The surface this nanobody covers combines a helical face with neighbouring strands and loops, mixing hydrophobic side chains with acidic ones. It belongs to a DUF6894 domain-containing protein from Sphingopyxis.

Target sequence: MPQYFFNTSNGSPHIDDAGMELPDISAARREAIRYGGSLLSDDPEMVMQDNGLRIDVVDEAGSRCFAVRVTIED

Starting nanobody: EVQLVESGGGLVQAGGSLRLSCAASGSFSHRLSQRWYRQAPGKQRELVASITLFGRTKYVDSVKGRFTISRDNAENTLYLQMNSLKPEDTAVYYCWDKVYLGGIAEYWGQGTQVTVSS

Predicted complex (target, then binder):
């Protein structure tokens, strides 16, 4: 089963060195959204800074698959 | 799965210092936040300090300025530096980890006793 890594940032990166085995990229997208929602619920202050929240999802080869970004726009 | 083991507790005189450690095994790339709690005999468990994924900290008023929560991500270890200890700080101290593992999960350590004598 493919492995995906969920690297987070709000200006400072947090690298996922454990990853998660998921059946496909659609599953990885759902997990990234659910993980991002959990982070926002736990600490809403992370998106009130200039950089917002970003989750970069990469595969085992290190290639970027997609990103989830949450920001506040005025 | 995350397992948490506290250490560094013990008997110390009032005014002294202790450093608690919480070693965690398992994945930390899906961490949401970490906390220290304490429970004195006959009292409810109370929050002492918290730290978020990106390092924002909070403290209960009674320990502010005396206790410092910190984290070493490379060693998967959470710390609580306790200075200027008072007898009222006597309690079992617990680490707590909140993670995302296909859903929100919370893990507790077994606790470490801190006793502050006059």
């Amino acid at each position: 089963m493919p492995q995906y890594f969920f690297n987070t940032s709000n200006g400072s990166p947090h690298i996922d060195d454990a990853g998660m085995e998921l059946p496909d990229i659609s599953a990885a997208r759902r997990e990234a959204i659910r993980y991002g929602g959990s982070l926002l619920s736990d600490d809403p202050e992370m998106v009130m800074q200039d950089n917002g929240l970003r989750i970069d999802v990469v595969d085992e080869a290190g290639s970027r698959c997609f990103a989830v970004r949450v920001t506040i726009e005025d | 799965e995350v397992q948490l083991v506290e250490s560094g507790g013990g008997l110390v005189q009032a005014g002294g210092s202790l450093r608690l450690s919480c070693a965690a095994s398992g994945s930390f790339s899906h961490r949401l936040s970490q906390r220290w709690y304490r429970q004195a005999p006959g009292k409810q468990r109370e929050l002492v300090a918290s730290i978020t994924l990106f390092g924002r900290t909070k403290y209960v008023d009674s320990v502010k300025g005396r206790f410092t929560i910190s984290r070493d991500n490379a060693e998967n270890t959470l710390y609580l530096q306790m200075n200027s200890l008072k007898p009222e700080d006597t309690a079992v101290y617990y680490c707590w980890d909140k993670v995302y593992l296909g859903g929100i999960a919370e893990y507790w350590g077994q606790g470490t006793q801190v006793t502050v004598s006059s």

Every structure and outcome here is a model's prediction, and none comes from an experiment. Residues are numbered sequentially along each chain, without an antibody numbering scheme. All mutations are in the binder, and each mutant is built from and compared with the current lead, initially the starting nanobody.

The first mutant combines L32→W in CDR1 with F54→Y in CDR2. Predicted verdict: a loss. Tryptophan meets the same target residues as leucine, Y35, S38 and L39, while tyrosine adds hydrogen bonds to the target backbone at T8, S9 and S12. Binder Y100 loses contact with target R34, but the contacts give no clear explanation for the setback.

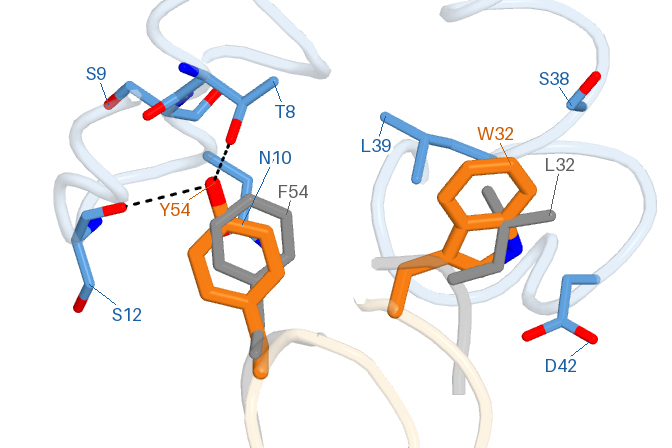
L32→W and F54→Y near target T8, S9, S38 and L39, with old side chains gray, new ones orange and target residues blue. The close-ups each come from a single predicted structure, whose polar contacts are dashed; the text goes by what most predictions agree on, which may be fewer bonds.

If H30→R goes ahead, the current lead is predicted to be outperformed. In CDR1, histidine rests against target M20 alone. Arginine keeps that contact, reaches target F6 and Y35, forms a salt bridge with D16 and hydrogen-bonds to the G19 backbone. Its length and positive tip probably suit this partly aromatic, partly acidic patch. R30 is carried forward.

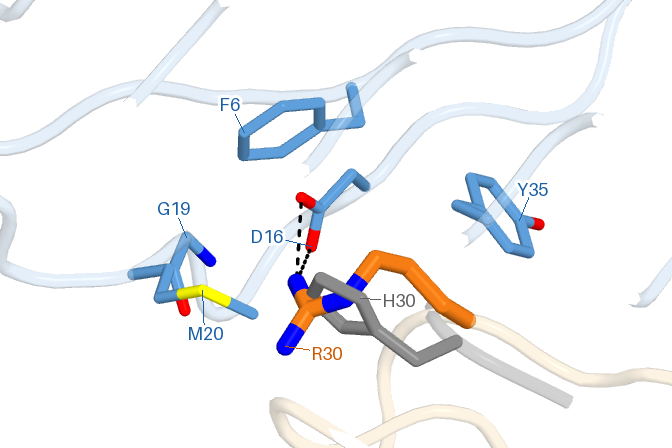
H30→R among target F6, D16, G19, M20 and Y35.

Pairing R30→I with L53→Y in CDR2 is expected to leave the nanobody less able to bind. Isoleucine retains only target Y35 from arginine's network, while tyrosine adds target T8 but loses a backbone hydrogen bond to H14. The missing arginine interactions are a likely cause, though neither mutation is isolated.

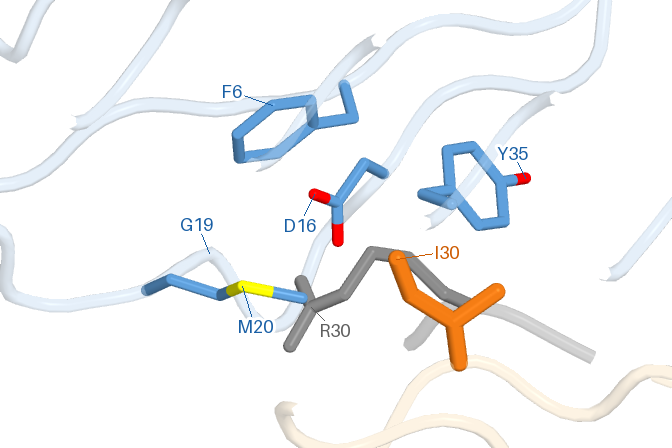
R30→I with target F6, D16 and Y35.

All told, the mutant with L32→G and L53→I is predicted to bind more weakly. Glycine gives up leucine's seat against target Y35, S38 and L39, whereas isoleucine still lies against target H14 and L39, without the backbone hydrogen bond to H14. Uncovering the helix plausibly costs hydrophobic contact.

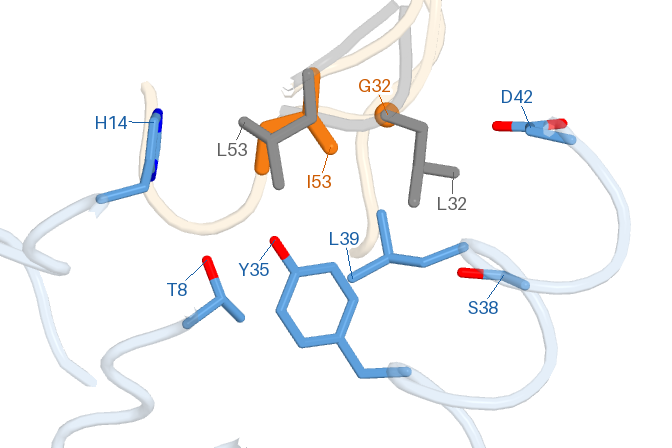
L32→G and L53→I beside target H14, Y35, S38 and L39.

If you make S29→T in CDR1, predicted binding stays put. Both side chains only graze target D16 and A18, so the extra methyl group seems to have little to do. The current lead keeps serine.

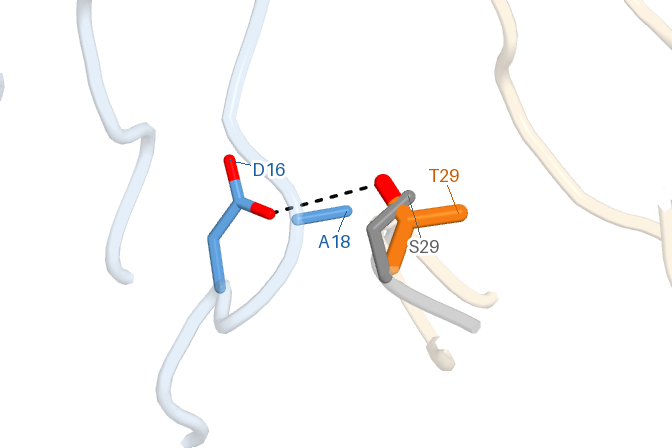
S29→T near target D16 and A18.

Next come T52→Y in CDR2 and I104→V in CDR3. Computed verdict: a gain. Tyrosine stays against target D43 without threonine's hydrogen bond, and valine, like isoleucine, merely brushes target S38. Binder L32 also picks up target D42. These modest shifts do not reveal which mutation helps, and both are carried forward.

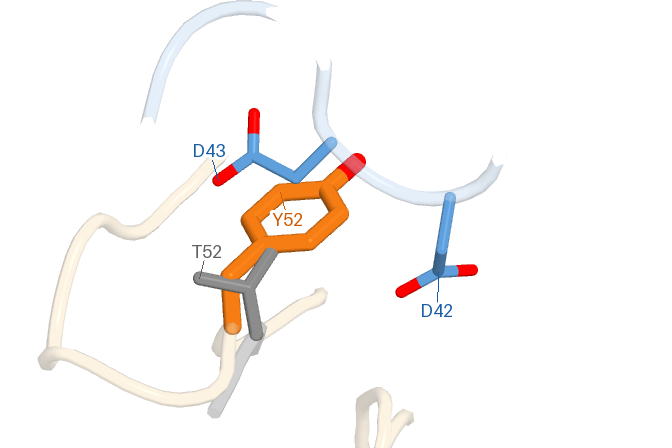
T52→Y beside target D42 and D43.

If Y52→W and Y100→I go ahead, the current lead is expected to remain by far the better binder. Tryptophan gains a hydrogen bond to the target D42 backbone. In CDR3, however, isoleucine keeps only target Y35, dropping tyrosine's contacts with M20 and R34 and its hydrogen bond to E31. Binder R30 also switches its salt bridge from target D16 to E31, suggesting that the disturbance spreads.

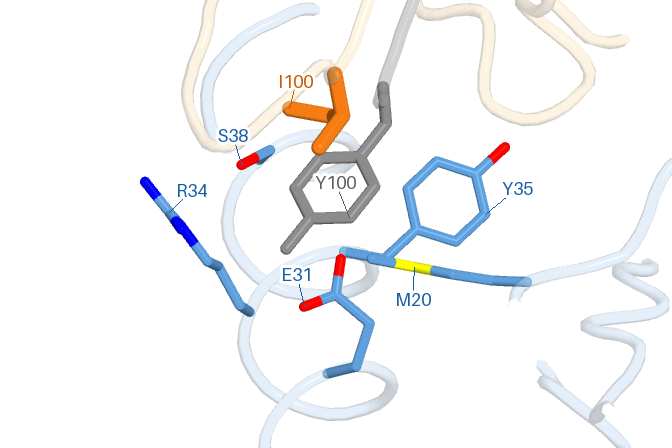
Y100→I with target M20, E31, R34 and Y35.

The S29→R mutant is modelled as less able to bind. In the current lead, serine now nestles against the target loop from D16 to A18, hydrogen-bonding to the D17 and A18 backbone. Arginine only skims target A18 and G19. A small side chain may fit this loop better, consistent with threonine being tolerated.

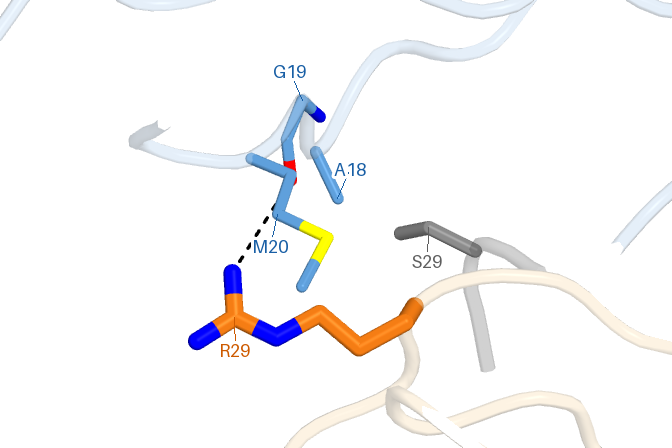
S29→R near target A18, G19 and M20, with the old binder laid onto the new pose.

Taken together, R30→H and F54→N give weaker predicted binding. Histidine still hydrogen-bonds to target D16 but lacks the salt bridge and the bond to G19. Asparagine trades phenylalanine's broad contact with target T8, S9, N10, M46 and L53 for a hydrogen bond to N10. Either sacrifice could account for the decline.

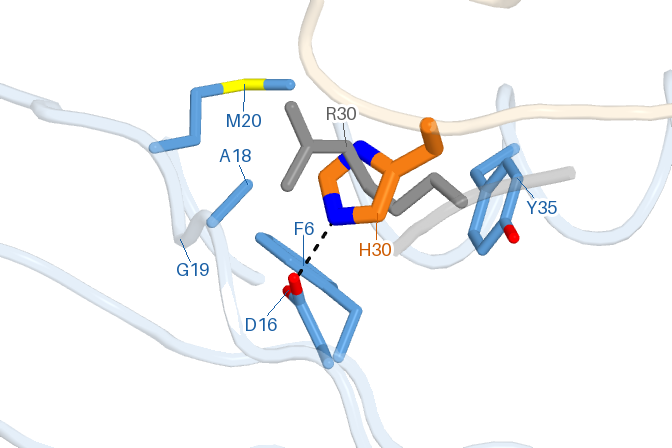
R30→H among target F6, D16, G19 and Y35.

If you make L32→K and Y100→I, predicted binding drops sharply. Lysine leaves target Y35, S38 and L39, touching only D42, and binder K98 loses its salt bridge to that aspartate. Isoleucine again forfeits target M20, E31 and R34. Both mutations appear to loosen the hold on the same helix.

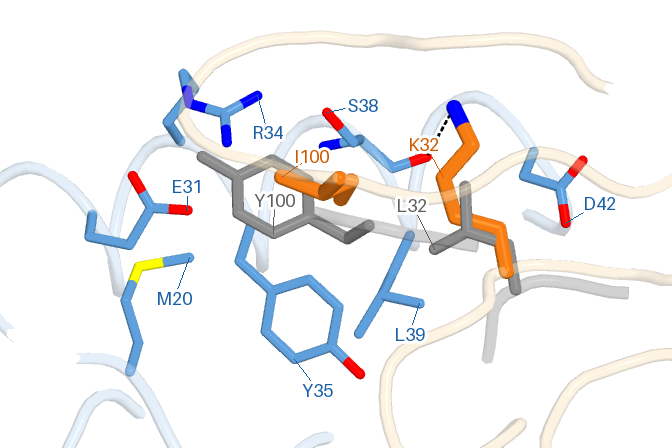
L32→K and Y100→I along target E31, R34, Y35, L39 and D42.

Consider L32→F with R56→S in CDR2. Predicted verdict: a loss. Phenylalanine preserves leucine's partners, but serine surrenders the salt bridge to target D43 and the contact with E45. Removing a positive charge from this acidic edge is a plausible cause, although binder L53 and F54 also lose contacts and the larger ring may share the blame.

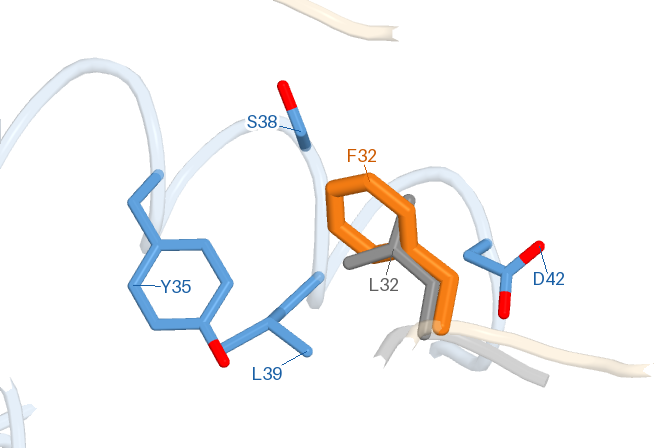
L32→F against target Y35, S38, L39 and D42.

If L32→G goes ahead alone, the current lead is predicted to stay the better binder. Leucine covers target Y35, S38, L39 and D42, while glycine scarcely reaches the last two. This isolates position 32, and suggests that its side chain earns its place by burying helical surface, though glycine's flexibility could also matter.

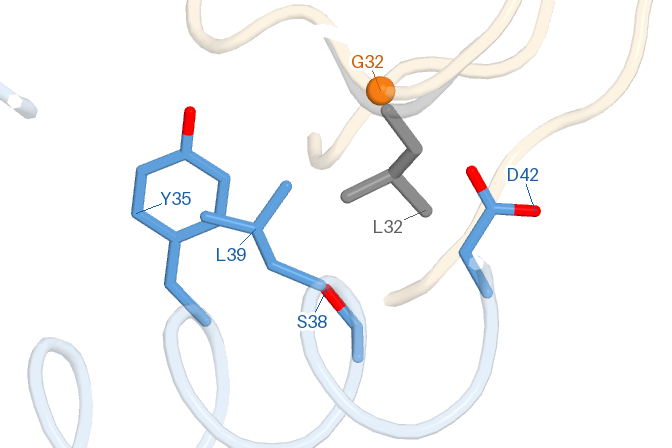
L32→G facing target Y35, S38, L39 and D42.

Combining L32→Y with L53→N is expected to leave the nanobody far less able to bind. Tyrosine keeps the helix contacts, but asparagine loses target T8 and H14, retaining only L39. Binder R30 also loses its bond to target G19, and binder Y100 its contact with target R34. Extra bulk at 32, poorer coverage at 53, or both may be responsible.

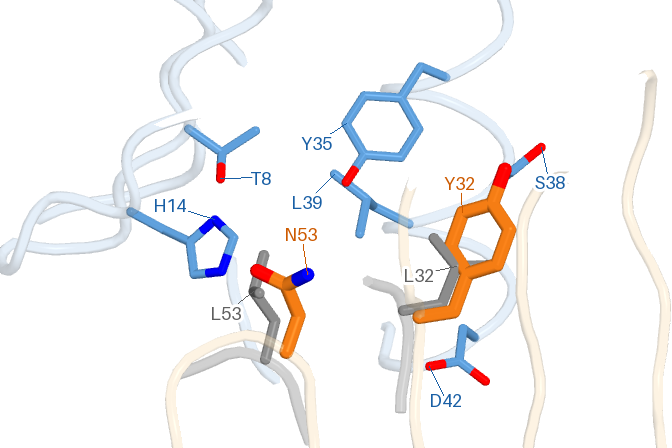
L32→Y and L53→N near target T8, H14, Y35 and L39.

All told, the mutant with S33→T in CDR1 and L53→H is predicted to bind more strongly. Threonine preserves serine's hydrogen bond to target D42. Histidine stays against target H14 and L39 and turns a simple contact with T8 into a hydrogen bond, so a polar ring may suit this mixed surface. Binder K98 also settles against target D42 as binder L32 leaves it. The credit cannot be divided, and both mutations join the current lead.

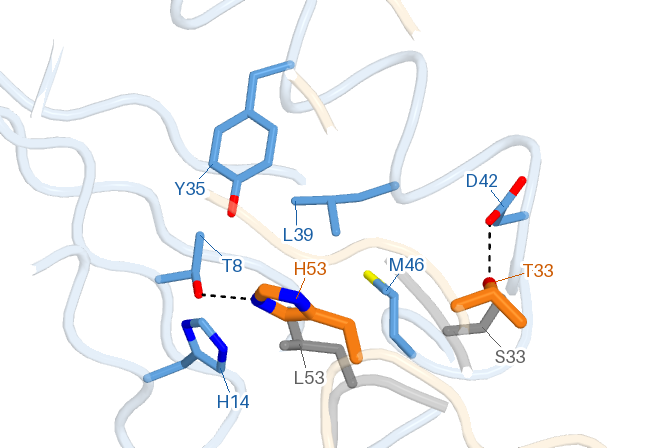
S33→T and L53→H with target T8, H14, L39 and D42.

If you make Y100→P and G102→D in CDR3, computed binding falls steeply. Proline holds only target Y35, losing M20, E31 and R34, and may also distort the loop. Glycine lightly touches target M20 and E31, whereas aspartate finds no lasting partner, perhaps because E31 repels its negative charge.

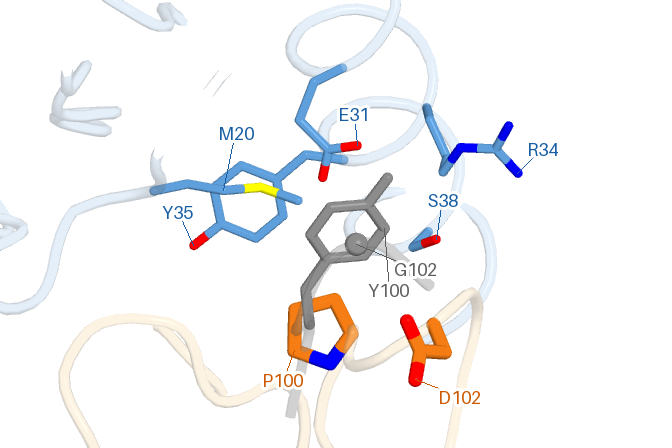
Y100→P and G102→D near target M20, E31, R34 and Y35.

Now take Y100→H by itself. Modelled verdict: a loss. Histidine keeps the hydrogen bond to target E31 and the contacts with R34 and Y35, but no longer reaches M20. That hydrogen bond is apparently not enough, and a smaller, more polar ring may cover the helix less effectively.

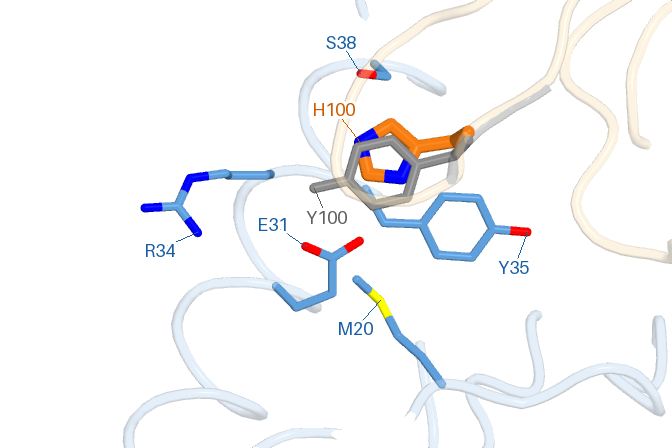
Y100→H beside target M20, E31, R34 and Y35.

If Y100→F goes ahead, the current lead is predicted to be matched. Phenylalanine loses the hydroxyl's bond to target E31 and the M20 contact, but lies along E31, R34, Y35 and S38, while the backbone of binder G102 bonds to E31 instead. Read alongside histidine, this suggests that the six-membered aromatic ring matters more than the hydroxyl. Tyrosine stays.

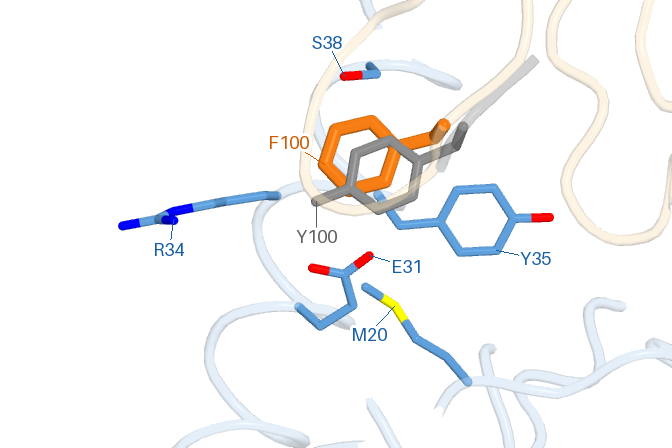
Y100→F along target E31, R34, Y35 and S38.

The best design overall carries H30→R, S33→T, T52→Y, L53→H and I104→V. It is predicted to bind far better than the starting nanobody, and its interface is modelled with confidence.

Final sequence: EVQLVESGGGLVQAGGSLRLSCAASGSFSRRLTQRWYRQAPGKQRELVASIYHFGRTKYVDSVKGRFTISRDNAENTLYLQMNSLKPEDTAVYYCWDKVYLGGVAEYWGQGTQVTVSS

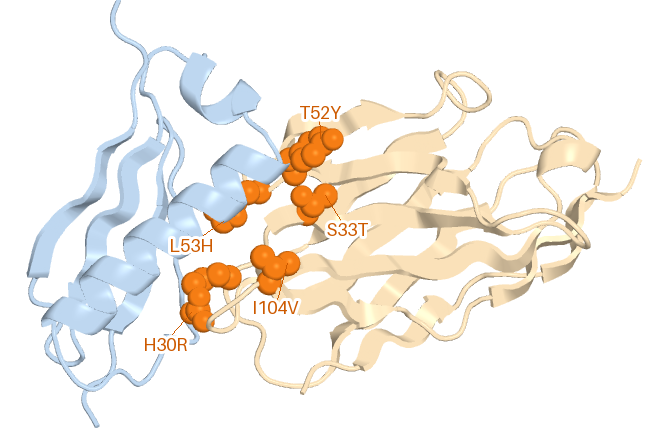
The final complex, with the target pale blue, the binder pale orange and side chains that differ from the start as orange spheres.

For this target, the predictions favor a binder that covers the helix around target Y35 with hydrophobic side chains and meets the surrounding aspartates with positive ones. That means leucine at binder position 32 and tyrosine or phenylalanine at 100, with binder R30, K98 and R56 facing target D16, D42 and D43 respectively. Of those charges, only R30 is tested alone. Paired mutations add less direct support for threonine at 33, tyrosine at 52, histidine at 53 and phenylalanine at 54, while position 29 appears to prefer a small side chain such as serine or threonine.

The predictions argue against arginine at 29, replacing arginine at 30, glycine at 32 and histidine at 100. Always in combination with another change, aromatic residues or lysine at 32 also fare poorly, and isoleucine or proline at 100 very poorly. An added hydrogen bond is no guarantee of better predicted binding, so weigh it against what the rest of the interface gives up.